The surface that this antibody Fv covers on the STAS/SEC14 domain-containing protein from Alphaproteobacteria is formed by a helix bearing both hydrophobic and charged side chains, the loop leading into it, and a neighbouring stretch rich in aspartate.

Target sequence: MPLSCSTFPASRLCIVSGENTVTRSDIDAYLTGTIASGAKGYAKLVDITGCTLALDADDLEAVADRLMQYGRGERAGPVAMVVGSALNLDRAVLLKQRSGDRPFRIFTSVGAARSWLASYQESYNPAAFATGLSTRWRSLRTG

Starting design: VH: EVQLQQSGPELVKPGASVKVSCKASGYTFTKFGIYWVKQNHGESLEWIAYIHPFLDLSFYNQKFQGKATVTLDKSSSTAFMHLNSLTSEDSAVYYCARFFVSDMFWGQGTLVTVSA VL: QAVVTQESALTTSPGETVTLTCRSSTGAITKFTDLNWVQEKPDHLFSGLIGVMFKRSPGVPARFSGSLTGDKAVLTITGAQTEDEAIYFCALWYSYYAVFGGGTKLTVL

The two are predicted to dock like this:
């Protein structure tokens, strides 16, 4: 799968990885899948350091419109997106500008993205972090 | 109409610094990144650096790490490249460009000449 | 470390079809490779021709097209015109930087 999503319900987290080439239809399938699995409100760690976003200008506009619609209704969770190229950074900025009110930050380091996302989740659900019950979130902080 | 207007030519001595400007017009400055390119004596092209106004985030070709620093001023829609500790090997034409998918716009170039 | 290789010079005549190639030392170029074709006309006049997924830049004449042959990117000029005399660069993105080919000088006689 060019854009794979590992869903962790106990942690309310999706770890999303792009490989090789990610197209417009791959992104649509990913977004649809998060709704179908009840993970729309989960935090997303999106690592696209290993892929090319194969999106022309029309594709980018379509994805941006889809992200705006995705932001309607149930509140979408925060996104930490990690880019590995200048061209993918350009694409990511356009998508961030069209992502609505959801927290969405772009990083060039997986470590920084993990730390930010874990800190966001801690402020959102401090009781779970205080008890130390989520192994996945502790792993993100150390990794 | 998208335009990238660069500052004029520079003639400087070894060890000096220079600041090249690139004023963007015809589009929303914060939507797109600015790329910096070196053309050696009218021949090969080398990518130097990239900066994006929305995040004020920059990346450098490792070869130019420590040599070039890119910045911007959102209020004037202007990107800057600062070259330090100049040597004759830095004599070149320097370009700013906006690459986005299939849209590519280039500045007119800034000649930098380092002469003793 | 990547090397991008282009023909150094080609000659054609008005009305002819000419092809320029671009090869990467690091592997095959595909339609999804982040690749740009750029034209340099006299006095350092640079303009984009072909972008990602072989899409023509806005305003570029239809006689310019991008494609693949084997493991190489190809720029085709179908029905070359005298104003097409220029230097043509391909650029490939490898993570955070581009590598430019040496450029192909096209002469139209």

All structures and binding outcomes here are computer predictions, not measurements. Numbering is sequential along each chain. Binder residues are marked VH or VL, and unmarked residues belong to the target.

At the outset, VH lies along the helix, where VH Y35, VH Y50 and the backbone of VH G33 hydrogen bond to D90. VL covers the adjacent loops and forms salt bridges from VL D34 to R91 and from VL K55 to D56. This is the first working design.

## Trial 1

VH F54L shrinks a side chain touching V93, K96 and Q97. VL D34E lengthens the acid beside L87 and R91, and VL M53F replaces a methionine resting on A54. The combination is predicted to diminish binding and is dropped.

VL E34 keeps the salt bridge and adds T52, while VL F53 adds L55 and D56. However, VH L54 loses K96, and VL Y96 loses S85 and its hydrogen bond to V83. These losses may outweigh the gains.

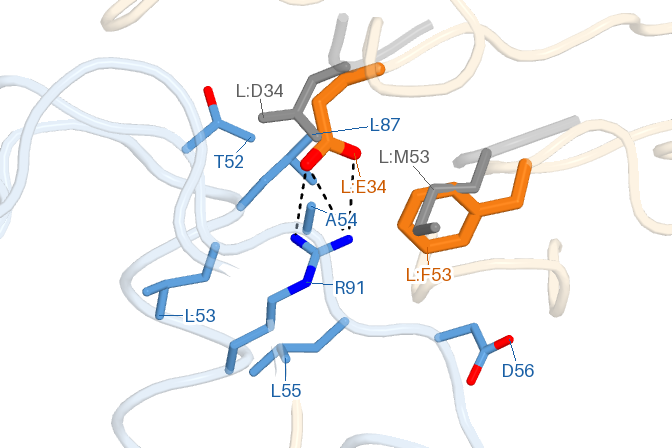
VL D34E and VL M53F near A54, D56, L87 and R91, with old side chains gray, new ones orange and target residues blue. Here and below, any dashes link polar atoms that lie close in one sampled model; the discussion ignores those that don't recur across predictions.

## Trial 2

The mutations are VH T30S, which grazes V93 and Q97 as threonine; VH F59T, which removes a ring from T108; and VL Y96F, where tyrosine touches G84 and S85 and hydrogen bonds to the V83 backbone. They are predicted to be tolerated, but bring no gain and are not kept.

VL F96 trades the hydrogen bond for broader packing that reaches A86, L89 and T108. VH S30 gains a backbone hydrogen bond to Q97, while VH T59 leaves the target and VH G33 releases D90. The changes plausibly cancel.

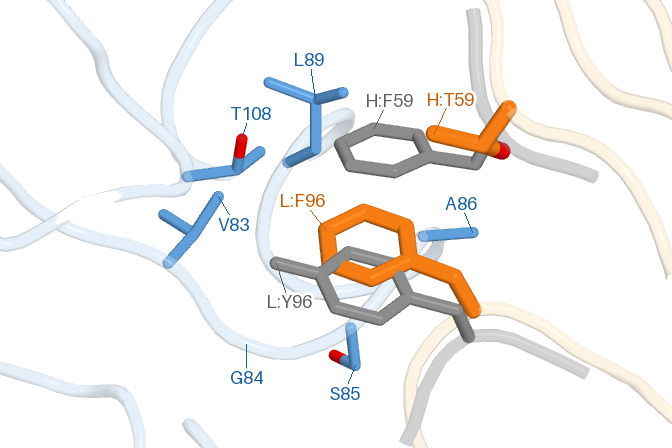
VL Y96F and VH F59T beside V83 to A86, L89 and T108.

## Trial 3

VH L55Y enlarges a leucine lying against V93 and I106, VL D34G removes the side chain paired with R91, and VL W93F reduces the ring on L87. The modelled interaction gets much weaker, and the working design stands.

No reliable binding geometry emerges, so new contacts cannot be read. Leaving R91 without its countercharge is one possible cause.

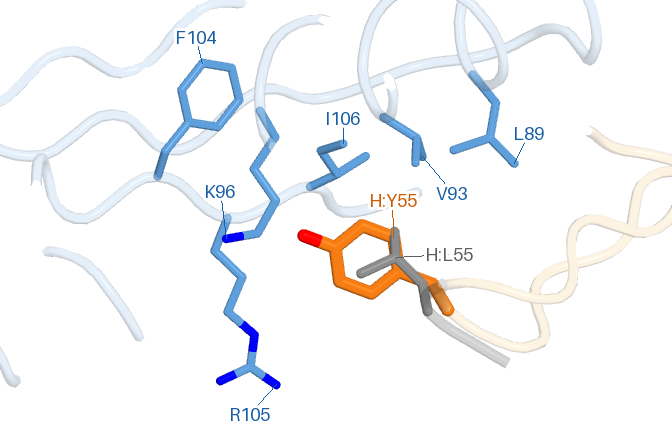
VH L55Y with L89, V93 and I106.

## Trial 4

VH F54L, at the ring touching V93, K96 and Q97, is paired with VL S95D, at a serine hydrogen bonded to the G84 backbone. Predicted binding is essentially unchanged, and neither is adopted.

VH L54 retains V93 and Q97, while VL D95 only brushes the target. VL Y96 loses its bond to V83, but VH F59 gains contact with G84 to A86, perhaps compensating. The ring at VH 54 appears dispensable.

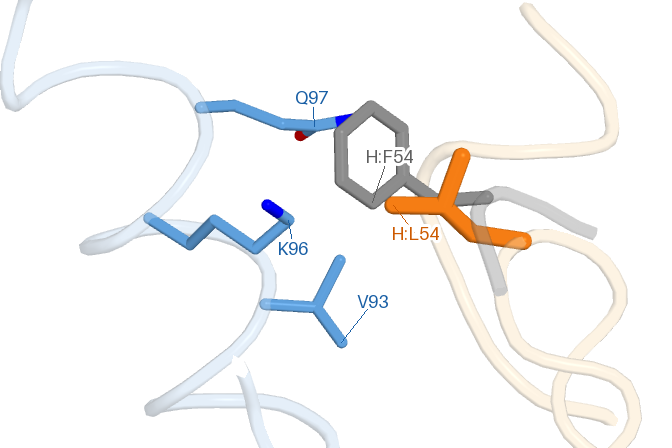
VH F54L beside V93, K96 and Q97.

## Trial 5

VL M53F alters the contact with A54, and VL S95D replaces the serine bonded to G84. This pair underperforms in silico and is set aside.

VL F53 spreads across A54, L55 and D56, and VL D95 forms a hydrogen bond with A86, backbone to backbone. These contacts do not explain the decline. Because VL M53F also features in trial 1, a rigid ring may suit this loop less than flexible methionine does.

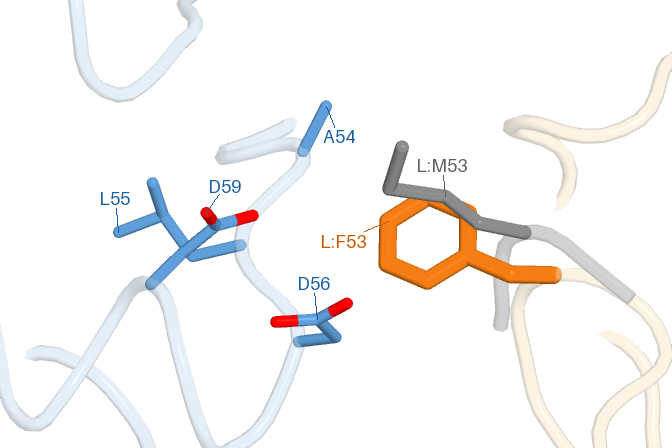
VL M53F beside A54, L55 and D56.

## Trial 6

VL F32I replaces a ring lying on T21 and A54, while VL S95D again changes the partner of G84. By the model, the variant is less likely to bind, so it is discarded.

VL D95 bonds to the A86 backbone, and VL I32 reaches only T21. A compact, branched side chain probably cannot span both target loops as the ring does.

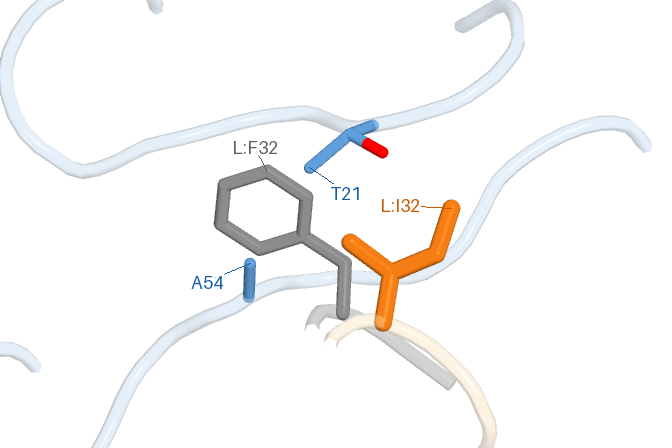
VL F32I with T21 and A54.

## Trial 7

VH F54K puts a charge where phenylalanine meets V93, K96 and Q97. VL S95N and VL Y96F change the residues hydrogen bonded to G84 and V83, respectively. The set is predicted to be severely damaging and is rejected.

VH K54 touches only V93 and VL F96 only G84, although VL N95 gains a backbone bond with S85. Lysine near K96 may be repelled, and thinner packing on the loop may add to the cost.

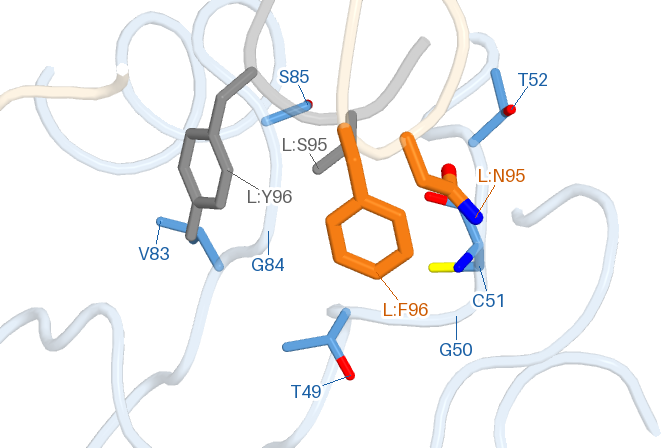
VL Y96F and VL S95N near V83, G84 and S85.

## Trial 8

VH F54L removes the ring on V93, K96 and Q97, and VH F100S removes another on L60, D90 and L94. Together they are predicted to boost binding, and both enter the working design.

Neither new residue makes much contact. Instead, VH V101 reaches L60 and hydrogen bonds through its backbone to D90, while VH K31 meets Q97. D90 gives up its bonds to VH G33, VH Y35 and VH Y50. The small serine may let CDR-H3 settle closer and offer the carboxylate a backbone amide, though it is not tested alone.

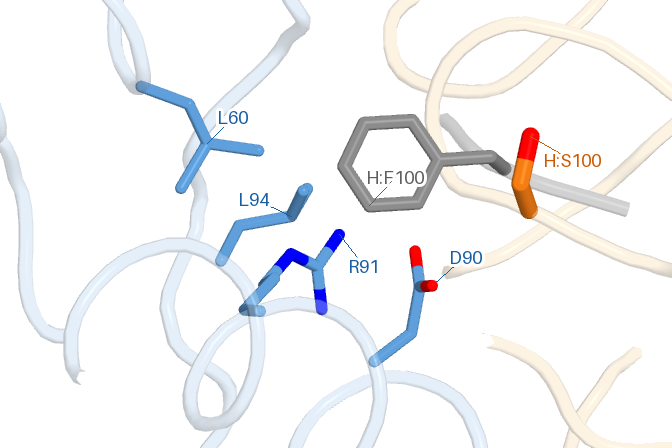
VH F100S among L60, D90, R91 and L94.

## Trial 9

VH F99V changes a residue with no stable target contact. VL F32Y adds a hydroxyl to the ring on T21 and A54, and VL Y96F takes one from the residue bonded to V83 and covering G84 to A86. The modelled interaction gets stronger, and all three are carried forward.

Both rings keep their packing, the V83 bond disappears, and VH V99 skims L87. The contacts offer no clear reason for the gain, but suggest that the V83 bond is not essential.

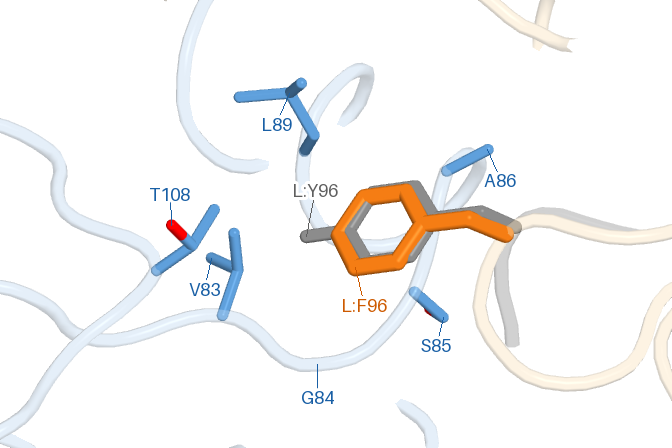
VL Y96F beside V83, G84, S85 and A86.

## Trial 10

VH Y50L replaces a ring against A86. VH V101I enlarges the valine that touches D56, L60 and R91 and bonds to D90. The result underperforms the working design in silico and is not retained.

VH I101 preserves the valine's contacts, whereas VH L50 scarcely reaches A86. Poorer coverage of A86 is a plausible cause, although crowding by isoleucine cannot be excluded.

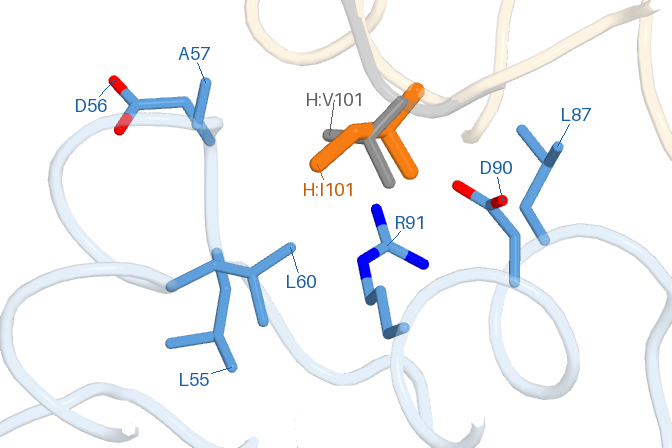
VH V101I among D56, L60, D90 and R91.

## Trial 11

VH L57F enlarges a residue in light contact with T108, and VL D34N neutralizes the aspartate that touches L87 and pairs with R91. The model finds binding far less likely, and both are dropped.

The complex has no dependable predicted arrangement. Asparagine is close to aspartate in size but cannot form a salt bridge, which points, with trial 3, to a need for negative charge here.

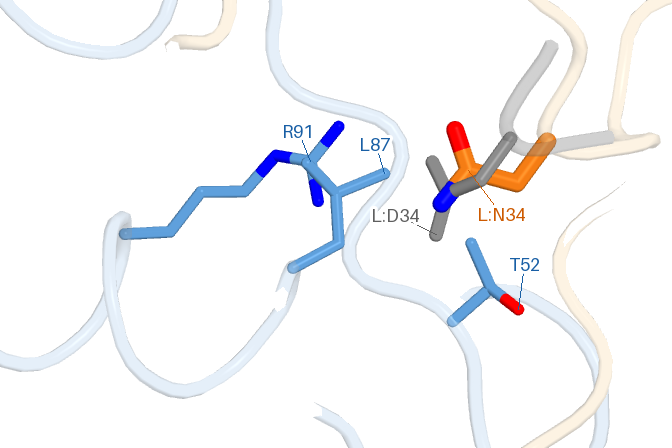
VL D34N with T52, L87 and R91.

## Trial 12

VH V101M lengthens the residue nestled among D56, L60, D90 and R91, while VL D34F substitutes a ring for the acid beside L87 and R91. These mutations are predicted to diminish binding sharply, leaving the working design unchanged.

The model cannot place the antibody with confidence. R91 again lacks its acidic partner, and two bulkier side chains may also crowd it.

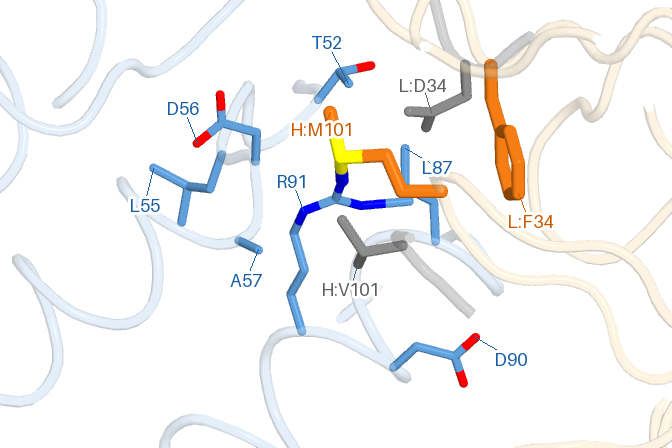
VH V101M and VL D34F near D56, L87, D90 and R91.

## Trial 13

VH K31Y changes a lysine on V93 and Q97, VL Y32L the ring on T21 and A54, and VL M53V a methionine that now spans A54 to D56. The variant underperforms heavily in silico and is discarded.

The antibody shifts: VH Y31 meets L94 and Q97, VL L32 moves to N20, and VL V53 keeps only A54. VH V101 loses D56, L60 and its bond to D90, which turns to VH G33 and VH H52. The shorter VL side chains may fail to hold the orientation that seats CDR-H3.

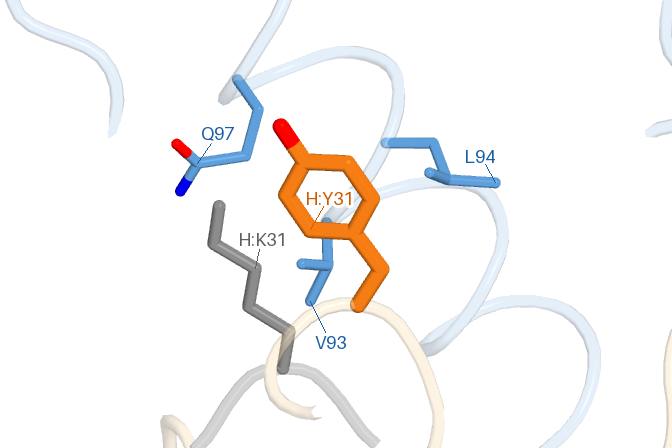
VH K31Y beside V93, L94 and Q97.

## Trial 14

VH L55I reshapes a leucine now touching L89 and T108, VH S100H enlarges the serine grazing L87 and D90, and VL Y32S removes the ring from T21 and A54. The modelled interaction weakens greatly, so none is kept.

VH I55 meets V93 and I106, and VL S32 hydrogen bonds to T21 but loses A54. VH H100 touches L94, as the original phenylalanine does, while VH V101 loses L60 and its D90 bond. Bulk at VH 100 may reverse the rearrangement of trial 8.

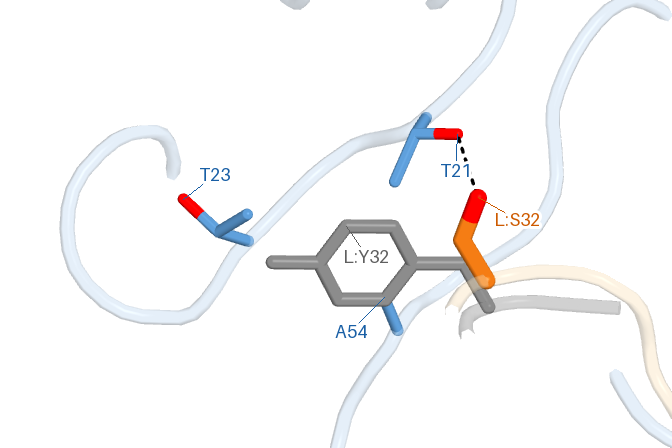
VL Y32S with T21, T23 and A54.

## Trial 15

VL D34E extends the acid beside L87 and R91, and VL W93Y exchanges the aromatic residue on L87. The pair is predicted to be advantageous and joins the working design.

VL E34 keeps L87 and the salt bridge while reaching T52, VL Y93 stays on L87, and VH V101 adds packing against D90. Since VL D34E also appears in the unfavorable trial 1, its value may depend on its companions. Here the smaller ring may make room for the longer acid.

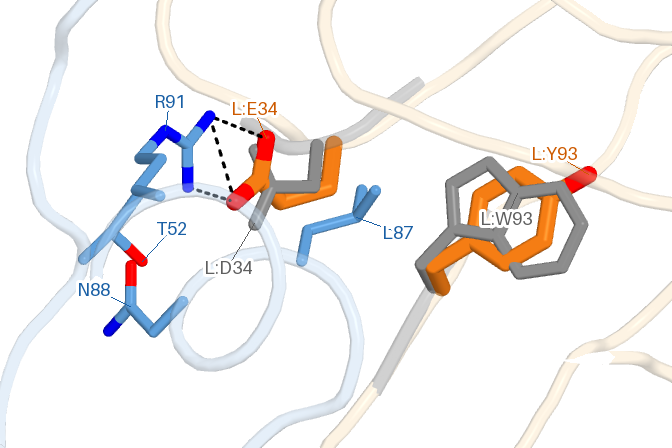
VL D34E and VL W93Y near T52, L87 and R91.

## Trial 16

VL M53G removes the side chain lying along A54, L55 and D56, while VH S58T and VL A98S alter residues without lasting target contacts. The combination is predicted to be highly damaging and is not adopted.

None of the new residues holds the target. VH V101 loses L60 and D90, and D90 again bonds to VH G33 and VH H52. As in trial 13, shortening the methionine seems to unsettle CDR-H3 as well as the local packing.

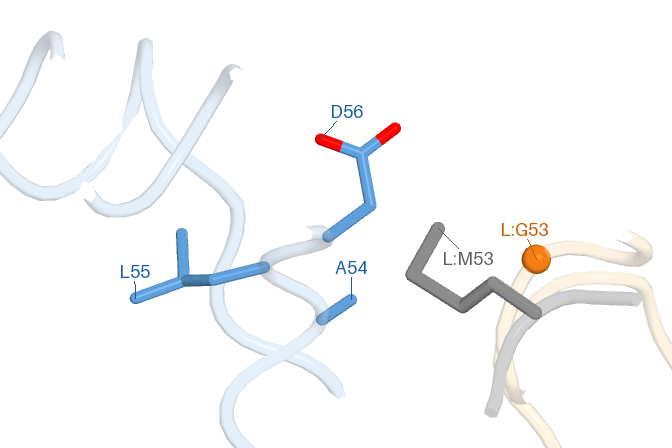
VL M53G beside A54, L55 and D56.

## The resulting design

The best design overall comes from trial 15 and is, by the model, far more likely to bind than the start. It carries VH F54L, VH F99V, VH F100S, VL F32Y, VL D34E, VL W93Y and VL Y96F.

Final sequence: VH: EVQLQQSGPELVKPGASVKVSCKASGYTFTKFGIYWVKQNHGESLEWIAYIHPLLDLSFYNQKFQGKATVTLDKSSSTAFMHLNSLTSEDSAVYYCARVSVSDMFWGQGTLVTVSA VL: QAVVTQESALTTSPGETVTLTCRSSTGAITKYTELNWVQEKPDHLFSGLIGVMFKRSPGVPARFSGSLTGDKAVLTITGAQTEDEAIYFCALYYSFYAVFGGGTKLTVL

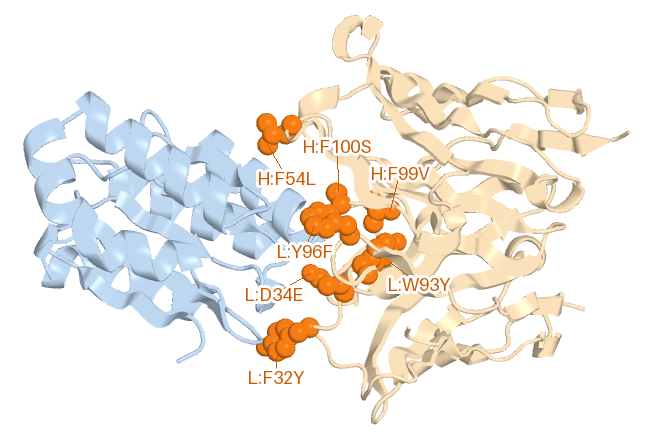
The whole final complex, with the target pale blue, the binder pale orange and side chains that differ from the start as orange spheres.

Because mutations are always tested in groups, the preferences of single positions are inferences. The predictions favor an acid at VL 34 facing R91, and valine at VH 101 touching D56, L60 and R91 with its backbone bonded to D90, helped by a small residue at VH 100. Around this core they favor aromatic rings at VL 32 across T21 and A54, at VL 93 on L87, at VL 96 along G84 to A86 and at VH 50 on A86, together with methionine at VL 53 along A54 to D56. The salt bridge from VL K55 to D56 persists, though it is never tested.

The predictions disfavor a neutral residue at VL 34, bulk at VH 100, loss of the ring at VL 32, a shorter or aromatic side chain at VL 53, and possibly lysine at VH 54. On this surface, they reward a paired R91 and a well-seated CDR-H3 more consistently than they reward extra contacts.